Editing a nanobody against an integrase family protein

The target was an integrase family protein from Pseudomonadota, possibly a single domain of it: MLTDTAIKALKAQKKLYKVSDRDGMYVVVQPSGAIVFRYDYRLNGRRETLTLGRYGPDGLSLARAREKLIDAKRAISEGRSPAQEKQHDKRRLKEAKRFGEFGEKWFQESRMADSTRAMRRSIYERDILPTFRNRLLTEITPDDLRMMCGKVKDRGAPATAVHVRDIVKLIFAFAILYGEKVANPADEVGPASIATFVPKDRSLSPAEMAPRSP

The starting nanobody, numbered sequentially rather than by an antibody scheme, was: QVQLVESGGGLVQAGGSLRLSCAASGSIFSNSLMGWYRQAPGKERELVAAIISDGITLYADSVKGRFTISRDNAKNTVYLQMNSLKPEDTAVYYCNFIRVYRRRGTQYIDSYWGKGTPVTVSS

A model of the two together, with the target as the first chain:
Amino acid sequence: MLTDTAIKALKAQKKLYKVSDRDGMYVVVQPSGAIVFRYDYRLNGRRETLTLGRYGPDGLSLARAREKLIDAKRAISEGRSPAQEKQHDKRRLKEAKRFGEFGEKWFQESRMADSTRAMRRSIYERDILPTFRNRLLTEITPDDLRMMCGKVKDRGAPATAVHVRDIVKLIFAFAILYGEKVANPADEVGPASIATFVPKDRSLSPAEMAPRSP
Amino acid sequence: QVQLVESGGGLVQAGGSLRLSCAASGSIFSNSLMGWYRQAPGKERELVAAIISDGITLYADSVKGRFTISRDNAKNTVYLQMNSLKPEDTAVYYCNFIRVYRRRGTQYIDSYWGKGTPVTVSS
Repeated sequence: MLTDTAIKALKAQKKLYKVSDRDGMYVVVQPSGAIVFRYDYRLNGRRETLTLGRYGPDGLSLARAREKLIDAKRAISEGRSPAQEKQHDKRRLKEAKRFGEFGEKWFQESRMADSTRAMRRSIYERDILPTFRNRLLTEITPDDLRMMCGKVKDRGAPATAVHVRDIVKLIFAFAILYGEKVANPADEVGPASIATFVPKDRSLSPAEMAPRSP
Repeated sequence: QVQLVESGGGLVQAGGSLRLSCAASGSIFSNSLMGWYRQAPGKERELVAAIISDGITLYADSVKGRFTISRDNAKNTVYLQMNSLKPEDTAVYYCNFIRVYRRRGTQYIDSYWGKGTPVTVSS
């Protein structure tokens, strides 16, 4: 049975090796030094392997991996394959409507002066796409937009922060016109509220957070 | 209740012009997305032109430079000026108002359609 101390002491070797924990879970120590939790099981006469996640601060603790193992064993006892369900969920997320898809189409179909298009394209690629490209339209919240605008304002570009909000507003309006059933997060983030966005150590008052009329 | 009344369709020769109008009654006009859609026989309905916030307009690639969407807030009316018409523009044209809002965290999308006005462009 592993402990957190024992996992931290594992050293990479020239070849990948395995170390058992309990209840059929083990870790794989890769030559790179990466440590991955895995579980091998049988279901309906087939052997399957479930990868639970990577050990570390950017991944799973030992305790969290054991919690995921309990969930996986429950699925197996019910006759369900946790490995297949993970793959199916991954595929469903890949096929869902994403922000970047509508952003590209919007730039294709919108009428605007060449200089406006270039300015908006630059802001979109620099300040919006790195965070929003692969997000589902339904996952983008007004707070996500406020934080994005706040980062732009904090670097000294408050006019650009208003453009960020406006570009997101226009892309969501475009998606709605094409039949997407989503709320526009910019409807709760007015241009004037961006002008009063908090410096690093200041909270907005309730009046500053009030929505603006469209 | 929002009611939409379309007018201005008809028969026109290629190269000609028409102006479609869509008058709304009882509408929340200023807060709606507004658009013109068209449906040719055997085809799906497609977006032709729209007005969104800040006066930004959208046009399908097939109509850019030939069609102009506009609105008159005092009359609650949306217009589509169609110039340099082609036989490919033959369709039933529909106006649409879309209101999107949240209430108690639930999103609502109210979509209002006109009955359509036919446009035929002869070669």

All structures and binding effects described here were predicted by computation, not measured.

Trial 1. S111D changed a serine in the binder's CDR3 that had no consistent contact with the target. The edit was predicted to improve binding, and the variant became the current lead. D111 formed a salt bridge with target K181, and binder V100 settled against target V182 and A183, although binder I98 and Q107 lost some packing. Pairing an acid with the nearby lysine probably supplied the gain.

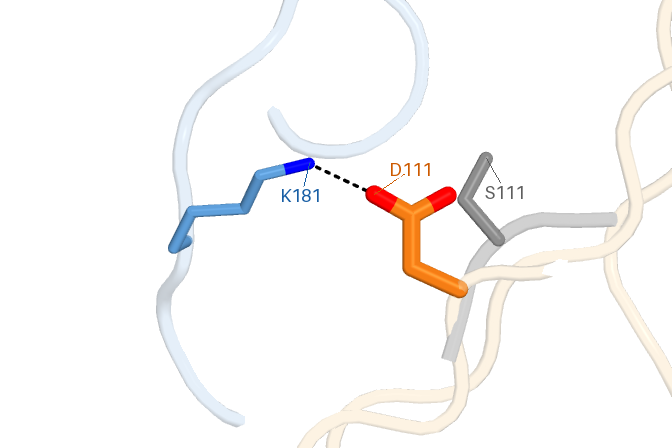
S111D beside target K181, with the old side chain in gray, the new one in orange and the target in blue. Dashes in these pictures mark polar contacts in a single prediction; the text counts only contacts that most of the models share.

Trial 2. I56L/Y59K altered CDR2, where I56 lay against target L170 and Y59 only grazed target E109. Predicted affinity was essentially unchanged, and the edits were not kept. L56 reached target D166 and K169 as well as L170, and K59 made a backbone-to-backbone hydrogen bond with target R111. Binder D54 also gained a salt bridge with target R165. These added contacts did not explain why the ranking stood still.

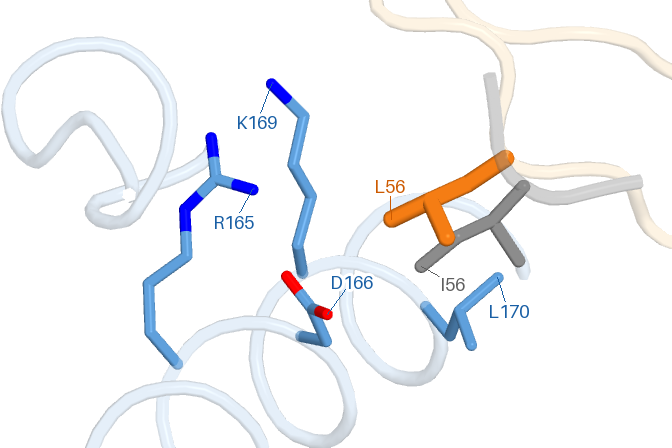
I56L near target R165, D166, K169 and L170, with the old binder laid onto the new pose.

Trial 3. V100S put a small polar residue in place of the CDR3 valine that rested on target V182 and A183. The variant ranked far worse than the current lead and was dropped. It could not be placed reliably on the target, so there were no new contacts to interpret. In this version of the binder, the valine's nonpolar packing may have been needed to hold the loop in place.

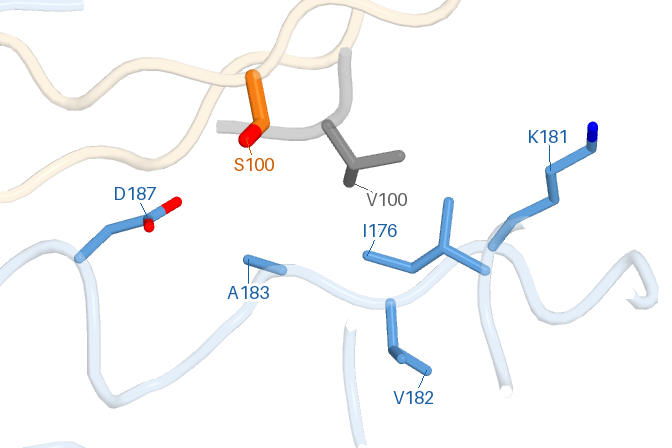
V100S laid onto the earlier design's pose, near target I176, K181, V182, A183 and D187.

Trial 4. V100L replaced the same valine, still against target V182 and A183, with a longer hydrophobic side chain. Predicted affinity decreased sharply, and the current lead kept V100. Again no trustworthy bound arrangement emerged. Hydrophobicity alone was apparently not enough, and valine's compact, beta-branched shape may have mattered in this background.

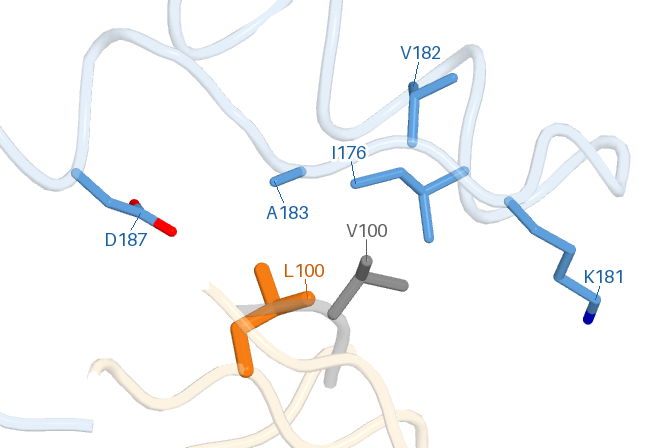
V100L laid onto the earlier design's pose, near target I176, K181, V182, A183 and D187.

Trial 5. I52T/I56L/Y108G combined edits in CDR2 and CDR3. Binder I52 had touched target A173 and L177, I56 had touched target L170, and Y108 had no stable partner. The combination came out far ahead in the prediction and became the current lead. T52 now lay against target K169, L56 spanned target D166, K169 and L170, and G108 made no lasting contact. Binder D54 gained a salt bridge with target R165 and packing against K169, though it also approached the like-charged D166. The smaller, more polar threonine may have let CDR2 fit this charged stretch of helix better. Trial 2 had produced similar L56 contacts and the R165 bridge without benefit, which pointed toward I52T, a loop effect of Y108G, or the combination, but no edit was isolated.

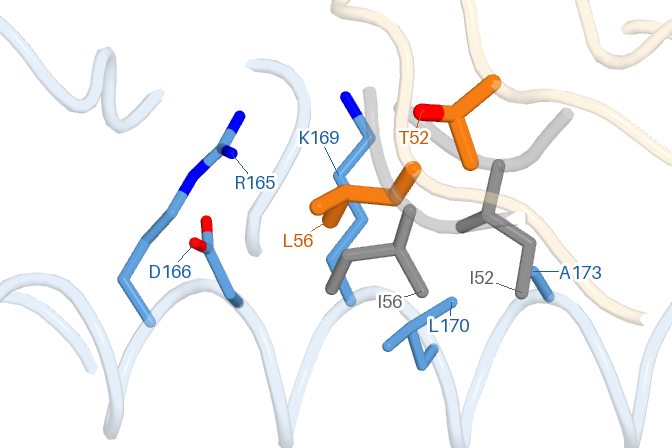
I56L and I52T near target R165, D166, K169, L170 and A173, with the old binder laid onto the new pose.

Trial 6. L56F/Y59I/Y101F replaced the binder leucine covering target D166, K169 and L170, the tyrosine whose backbone now bonded to that of target R111, and a CDR3 tyrosine that just brushed target A183. Together the edits were predicted to impair binding severely, and none was kept. F56 retained D166 and L170 but lost K169, I59 lacked the backbone bond and only skimmed target E109, and F101 had no steady partner. A bulky ring at 56 or a beta-branched residue at 59 could have displaced CDR2, but their effects could not be separated from each other or from Y101F.

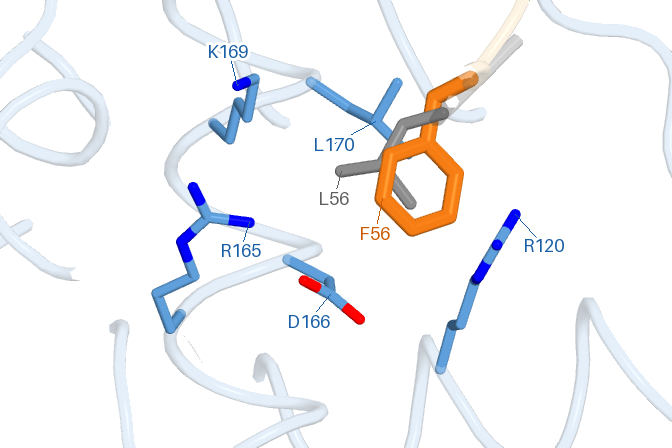
L56F with target R120, R165, D166, K169 and L170.

Trial 7. M34I/V100S changed a CDR1 methionine with no regular target contact, along with the valine that sat on target V182 and A183. Predicted affinity increased, and both edits passed into the current lead. S100 still touched A183 and added hydrogen bonds to target D187 and the backbone of target N184. Binder R102 and Q107 gained bonds to the target backbone at I140 and T138, respectively, although Q107 lost its bond to target K181. Binder S53 also bonded to target K169. V100S had been very costly in trial 3, so its effect appeared to depend on context. The trial 5 edits, M34I or both may have positioned CDR3 so that the hydroxyl could find partners.

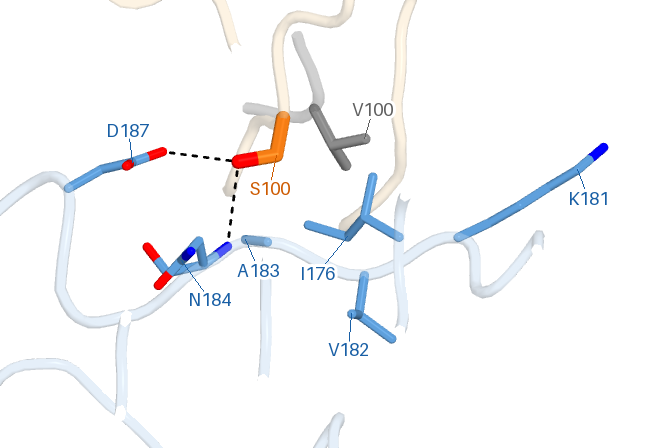
V100S with target I176, K181, V182, A183, N184 and D187.

Trial 8. L33D introduced an acid in CDR1, where the leucine nestled against target A173, I176 and L177. The design fell far behind the current lead in the prediction and was set aside. D33 formed a salt bridge with target K169, but the hydrophobic contacts disappeared. Binder S53 lost its hydrogen bond to K169, D54 lost its packing there, and Y59 lost its backbone bond to target R111. The new charge pair probably could not repay the cost of uncovering a nonpolar patch and disturbing a lysine that CDR2 already engaged.

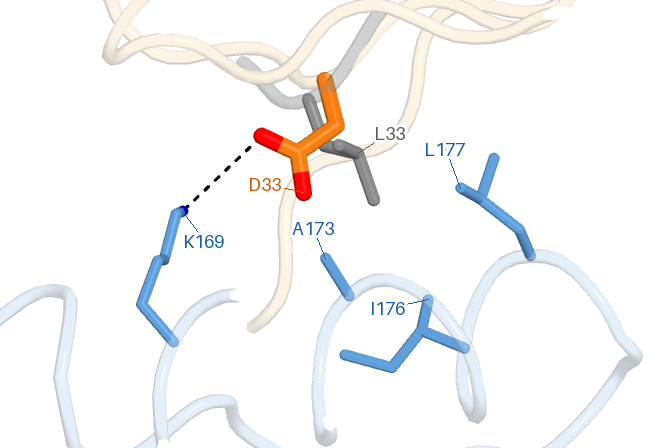
L33D with target K169, A173, I176 and L177.

Trial 9. T52W/L58M/Q107L edited both CDR2 and CDR3. Binder T52 had touched target K169, and L58 had rested on target W106, L170 and F174. Binder Q107 had lain along target T138, V182 and A183, hydrogen bonding to the backbones of T138 and A183. The variant ranked far worse and was discarded. No dependable complex was predicted, leaving the cause uncertain. Tryptophan may have been too large for position 52, and a leucine side chain at 107 could not have supplied glutamine's hydrogen bonds.

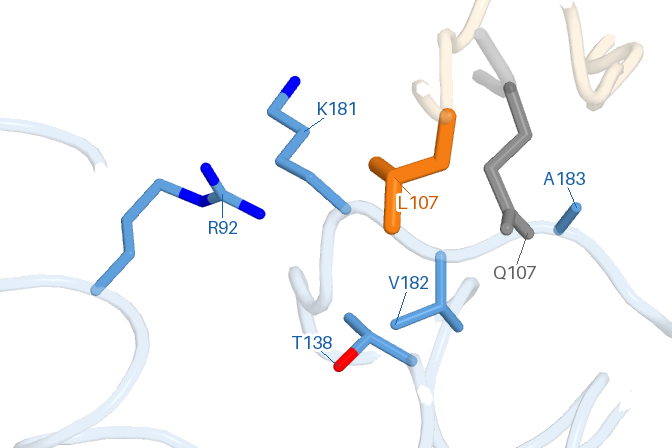
Q107L with target R92, T138, K181, V182 and A183.

Trial 10. D54S/L58N/Y59I was confined to CDR2. D54 had formed salt bridges with target R165 and K169, L58 had covered target W106, L170 and F174, and Y59 had shared a backbone bond with target R111. Predicted affinity decreased steeply, so the current lead stayed as it was. The binder's position on the target was too uncertain to read contacts from. Removing a charge while making a hydrophobic contact polar plausibly weakened both kinds of interaction, and Y59I may have contributed as well.

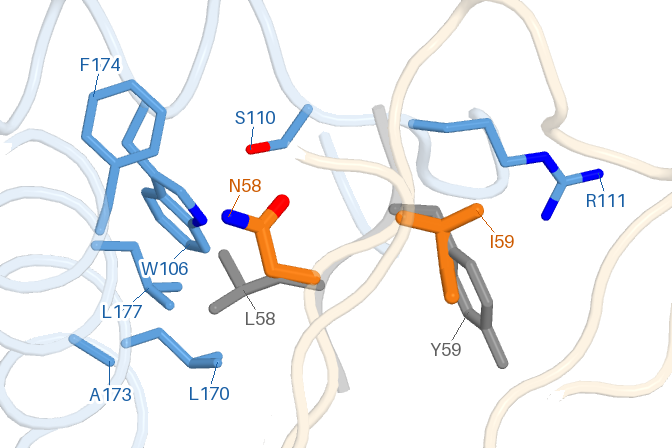
L58N and Y59I laid onto the earlier design's pose, near target W106, R111, L170 and F174.

Trial 11. R102Y replaced a CDR3 arginine that hydrogen bonded to the backbone of target I140 and touched target A183. This edit was predicted to impair binding and was not carried forward. Y102 spread over target P142, A183, P185 and E188, but the I140 bond was gone, and binder Q107 lost contact with target V182. The arginine's specific polar interaction seemed to be worth more than the ring's broader coverage.

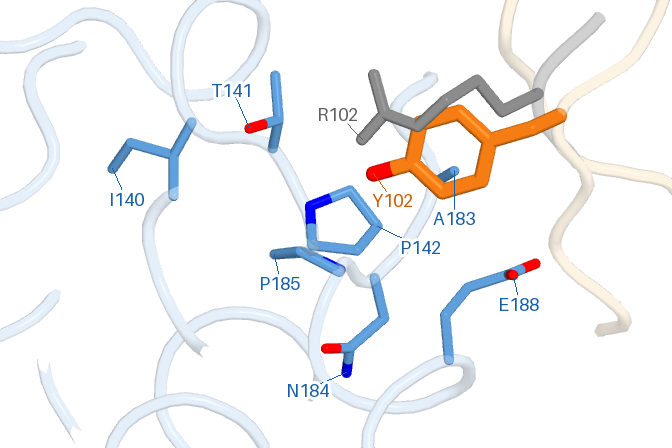
R102Y with target I140, P142, A183, P185 and E188.

Trial 12. D54Y exchanged the CDR2 aspartate, paired with target R165 and K169 and close to target D166, for a neutral aromatic residue. It came out far behind in the prediction, and D54 was retained. Y54 leaned on target K169 and L170 without the salt bridges, while binder S53 and L56 lost their own contacts with K169. This single edit suggested that the aspartate helped organize CDR2 around the basic residues, outweighing any repulsion from D166.

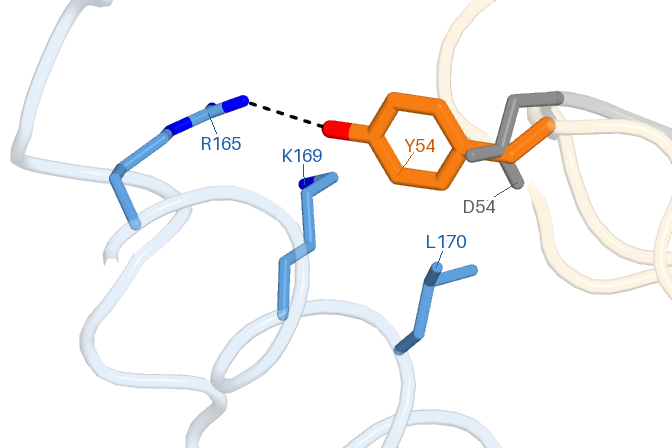
D54Y near target R165, K169 and L170, with the old binder laid onto the new pose.

Trial 13. L58M/I109T changed the CDR2 leucine on target W106, L170 and F174 and a CDR3 isoleucine alongside target K181. The variant ranked about level with the current lead, which stayed in place. M58 kept L170 and F174 and traded W106 for target A173, while T109 still touched K181. The substitutions were probably tolerated because they preserved much of the original packing.

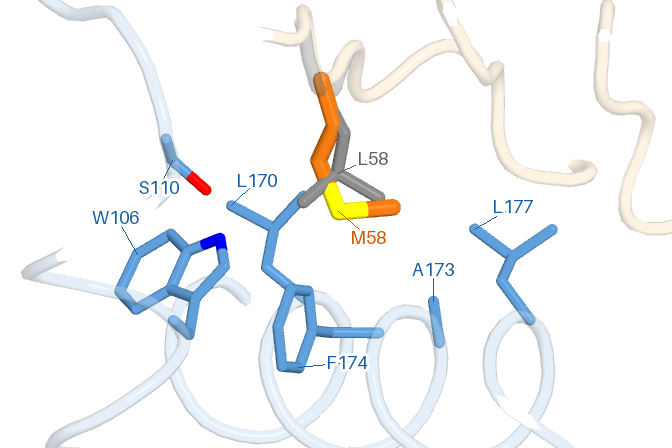
L58M with target W106, L170, A173 and F174.

Trial 14. L58M/Y59K paired the same replacement of the leucine on target W106, L170 and F174 with a change to the tyrosine bonded to target R111. Predicted affinity showed no clear change, and neither edit was adopted. M58 again met target L170, A173 and F174, K59 preserved the backbone bond, and binder D61 gained a salt bridge with R111. A bond between backbones does not require a particular side chain, which may explain the tolerance for lysine. Isoleucine might have distorted that backbone, although it was only tried alongside other edits.

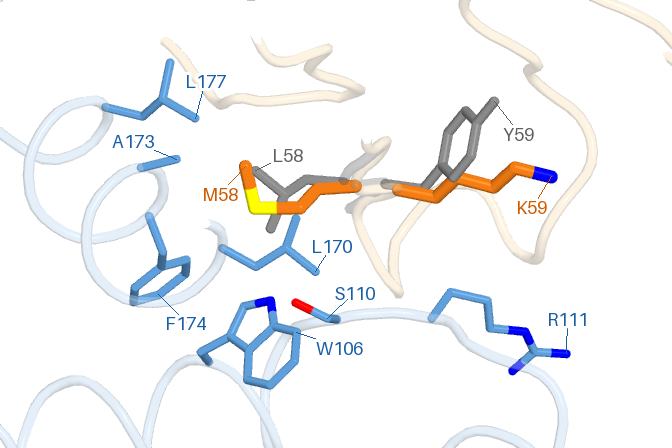
L58M and Y59K with target W106, R111, L170, A173 and F174.

Trial 15. D54R/Y101H reversed the charge of the binder residue bridging target R165 and K169 and replaced the CDR3 tyrosine in glancing contact with target A183. The pair was predicted to impair binding greatly and was rejected. The prediction gave no reliable placement of the binder. Repulsion between R54 and the target's basic residues was a likely cause, consistent with the losses in every variant lacking D54, though Y101H could not be ruled out.

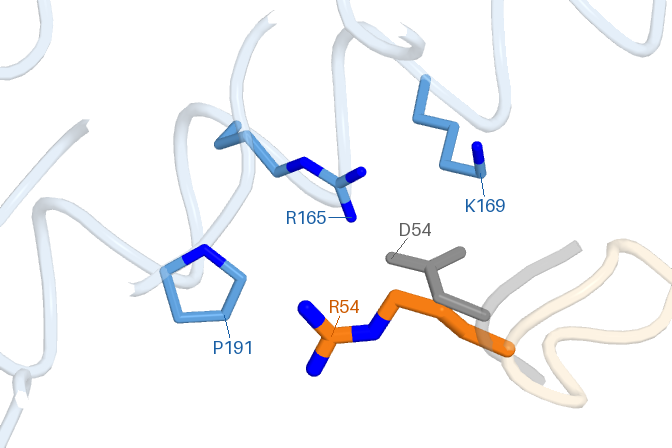
D54R with target R165, K169 and P191.

The best design overall came from trial 7 and carried M34I/I52T/I56L/V100S/Y108G/S111D. It ranked far better than the starting nanobody, and its interface was predicted with confidence.

Its sequence was: QVQLVESGGGLVQAGGSLRLSCAASGSIFSNSLIGWYRQAPGKERELVAAITSDGLTLYADSVKGRFTISRDNAKNTVYLQMNSLKPEDTAVYYCNFIRSYRRRGTQGIDDYWGKGTPVTVSS

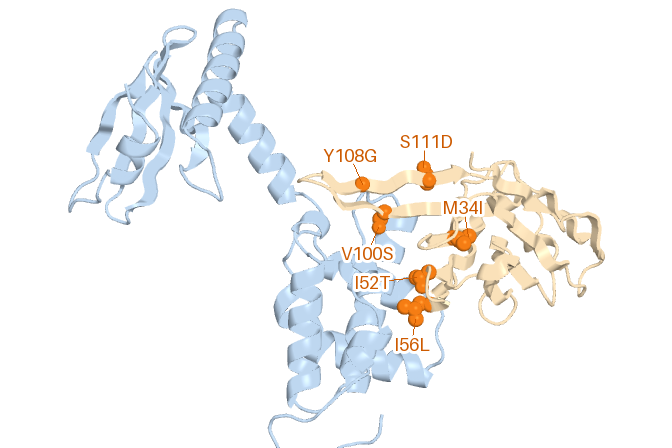
The whole final complex, with the target in pale blue, the binder in pale orange and the side chains that differ from the start as orange spheres.

The predictions favored a binder with a hydrophobic center and well-matched polar residues around it. Binder L33, L47 and A50 covered the target surface around A173, I176, L177 and Y178, and binder Y37 bonded to the backbone of L177. Binder position 58 suited a nonpolar side chain, leucine or methionine, against target L170 and F174. Target R165 and K169 called for an acid at binder position 54, which in the best design was flanked by small, polar T52 and S53 and aliphatic L56.

In CDR3, the predictions favored an acid at 111 for target K181, and hydrogen-bonding side chains at 102 and 107 for the target backbone at T138, I140 and A183. Binder position 100 favored a compact residue, valine in the earlier background and serine only alongside the later edits. Lysine at 59 and threonine at 109 were tolerated in the combinations tried. The clearest changes to avoid were an acid at 33, loss of the acid at 54, and trading R102's hydrogen bond for aromatic packing. Large aromatics at 52 or 56, asparagine at 58, isoleucine at 59 and leucine at 107 also warranted caution, though each appeared only within combinations that ranked far worse.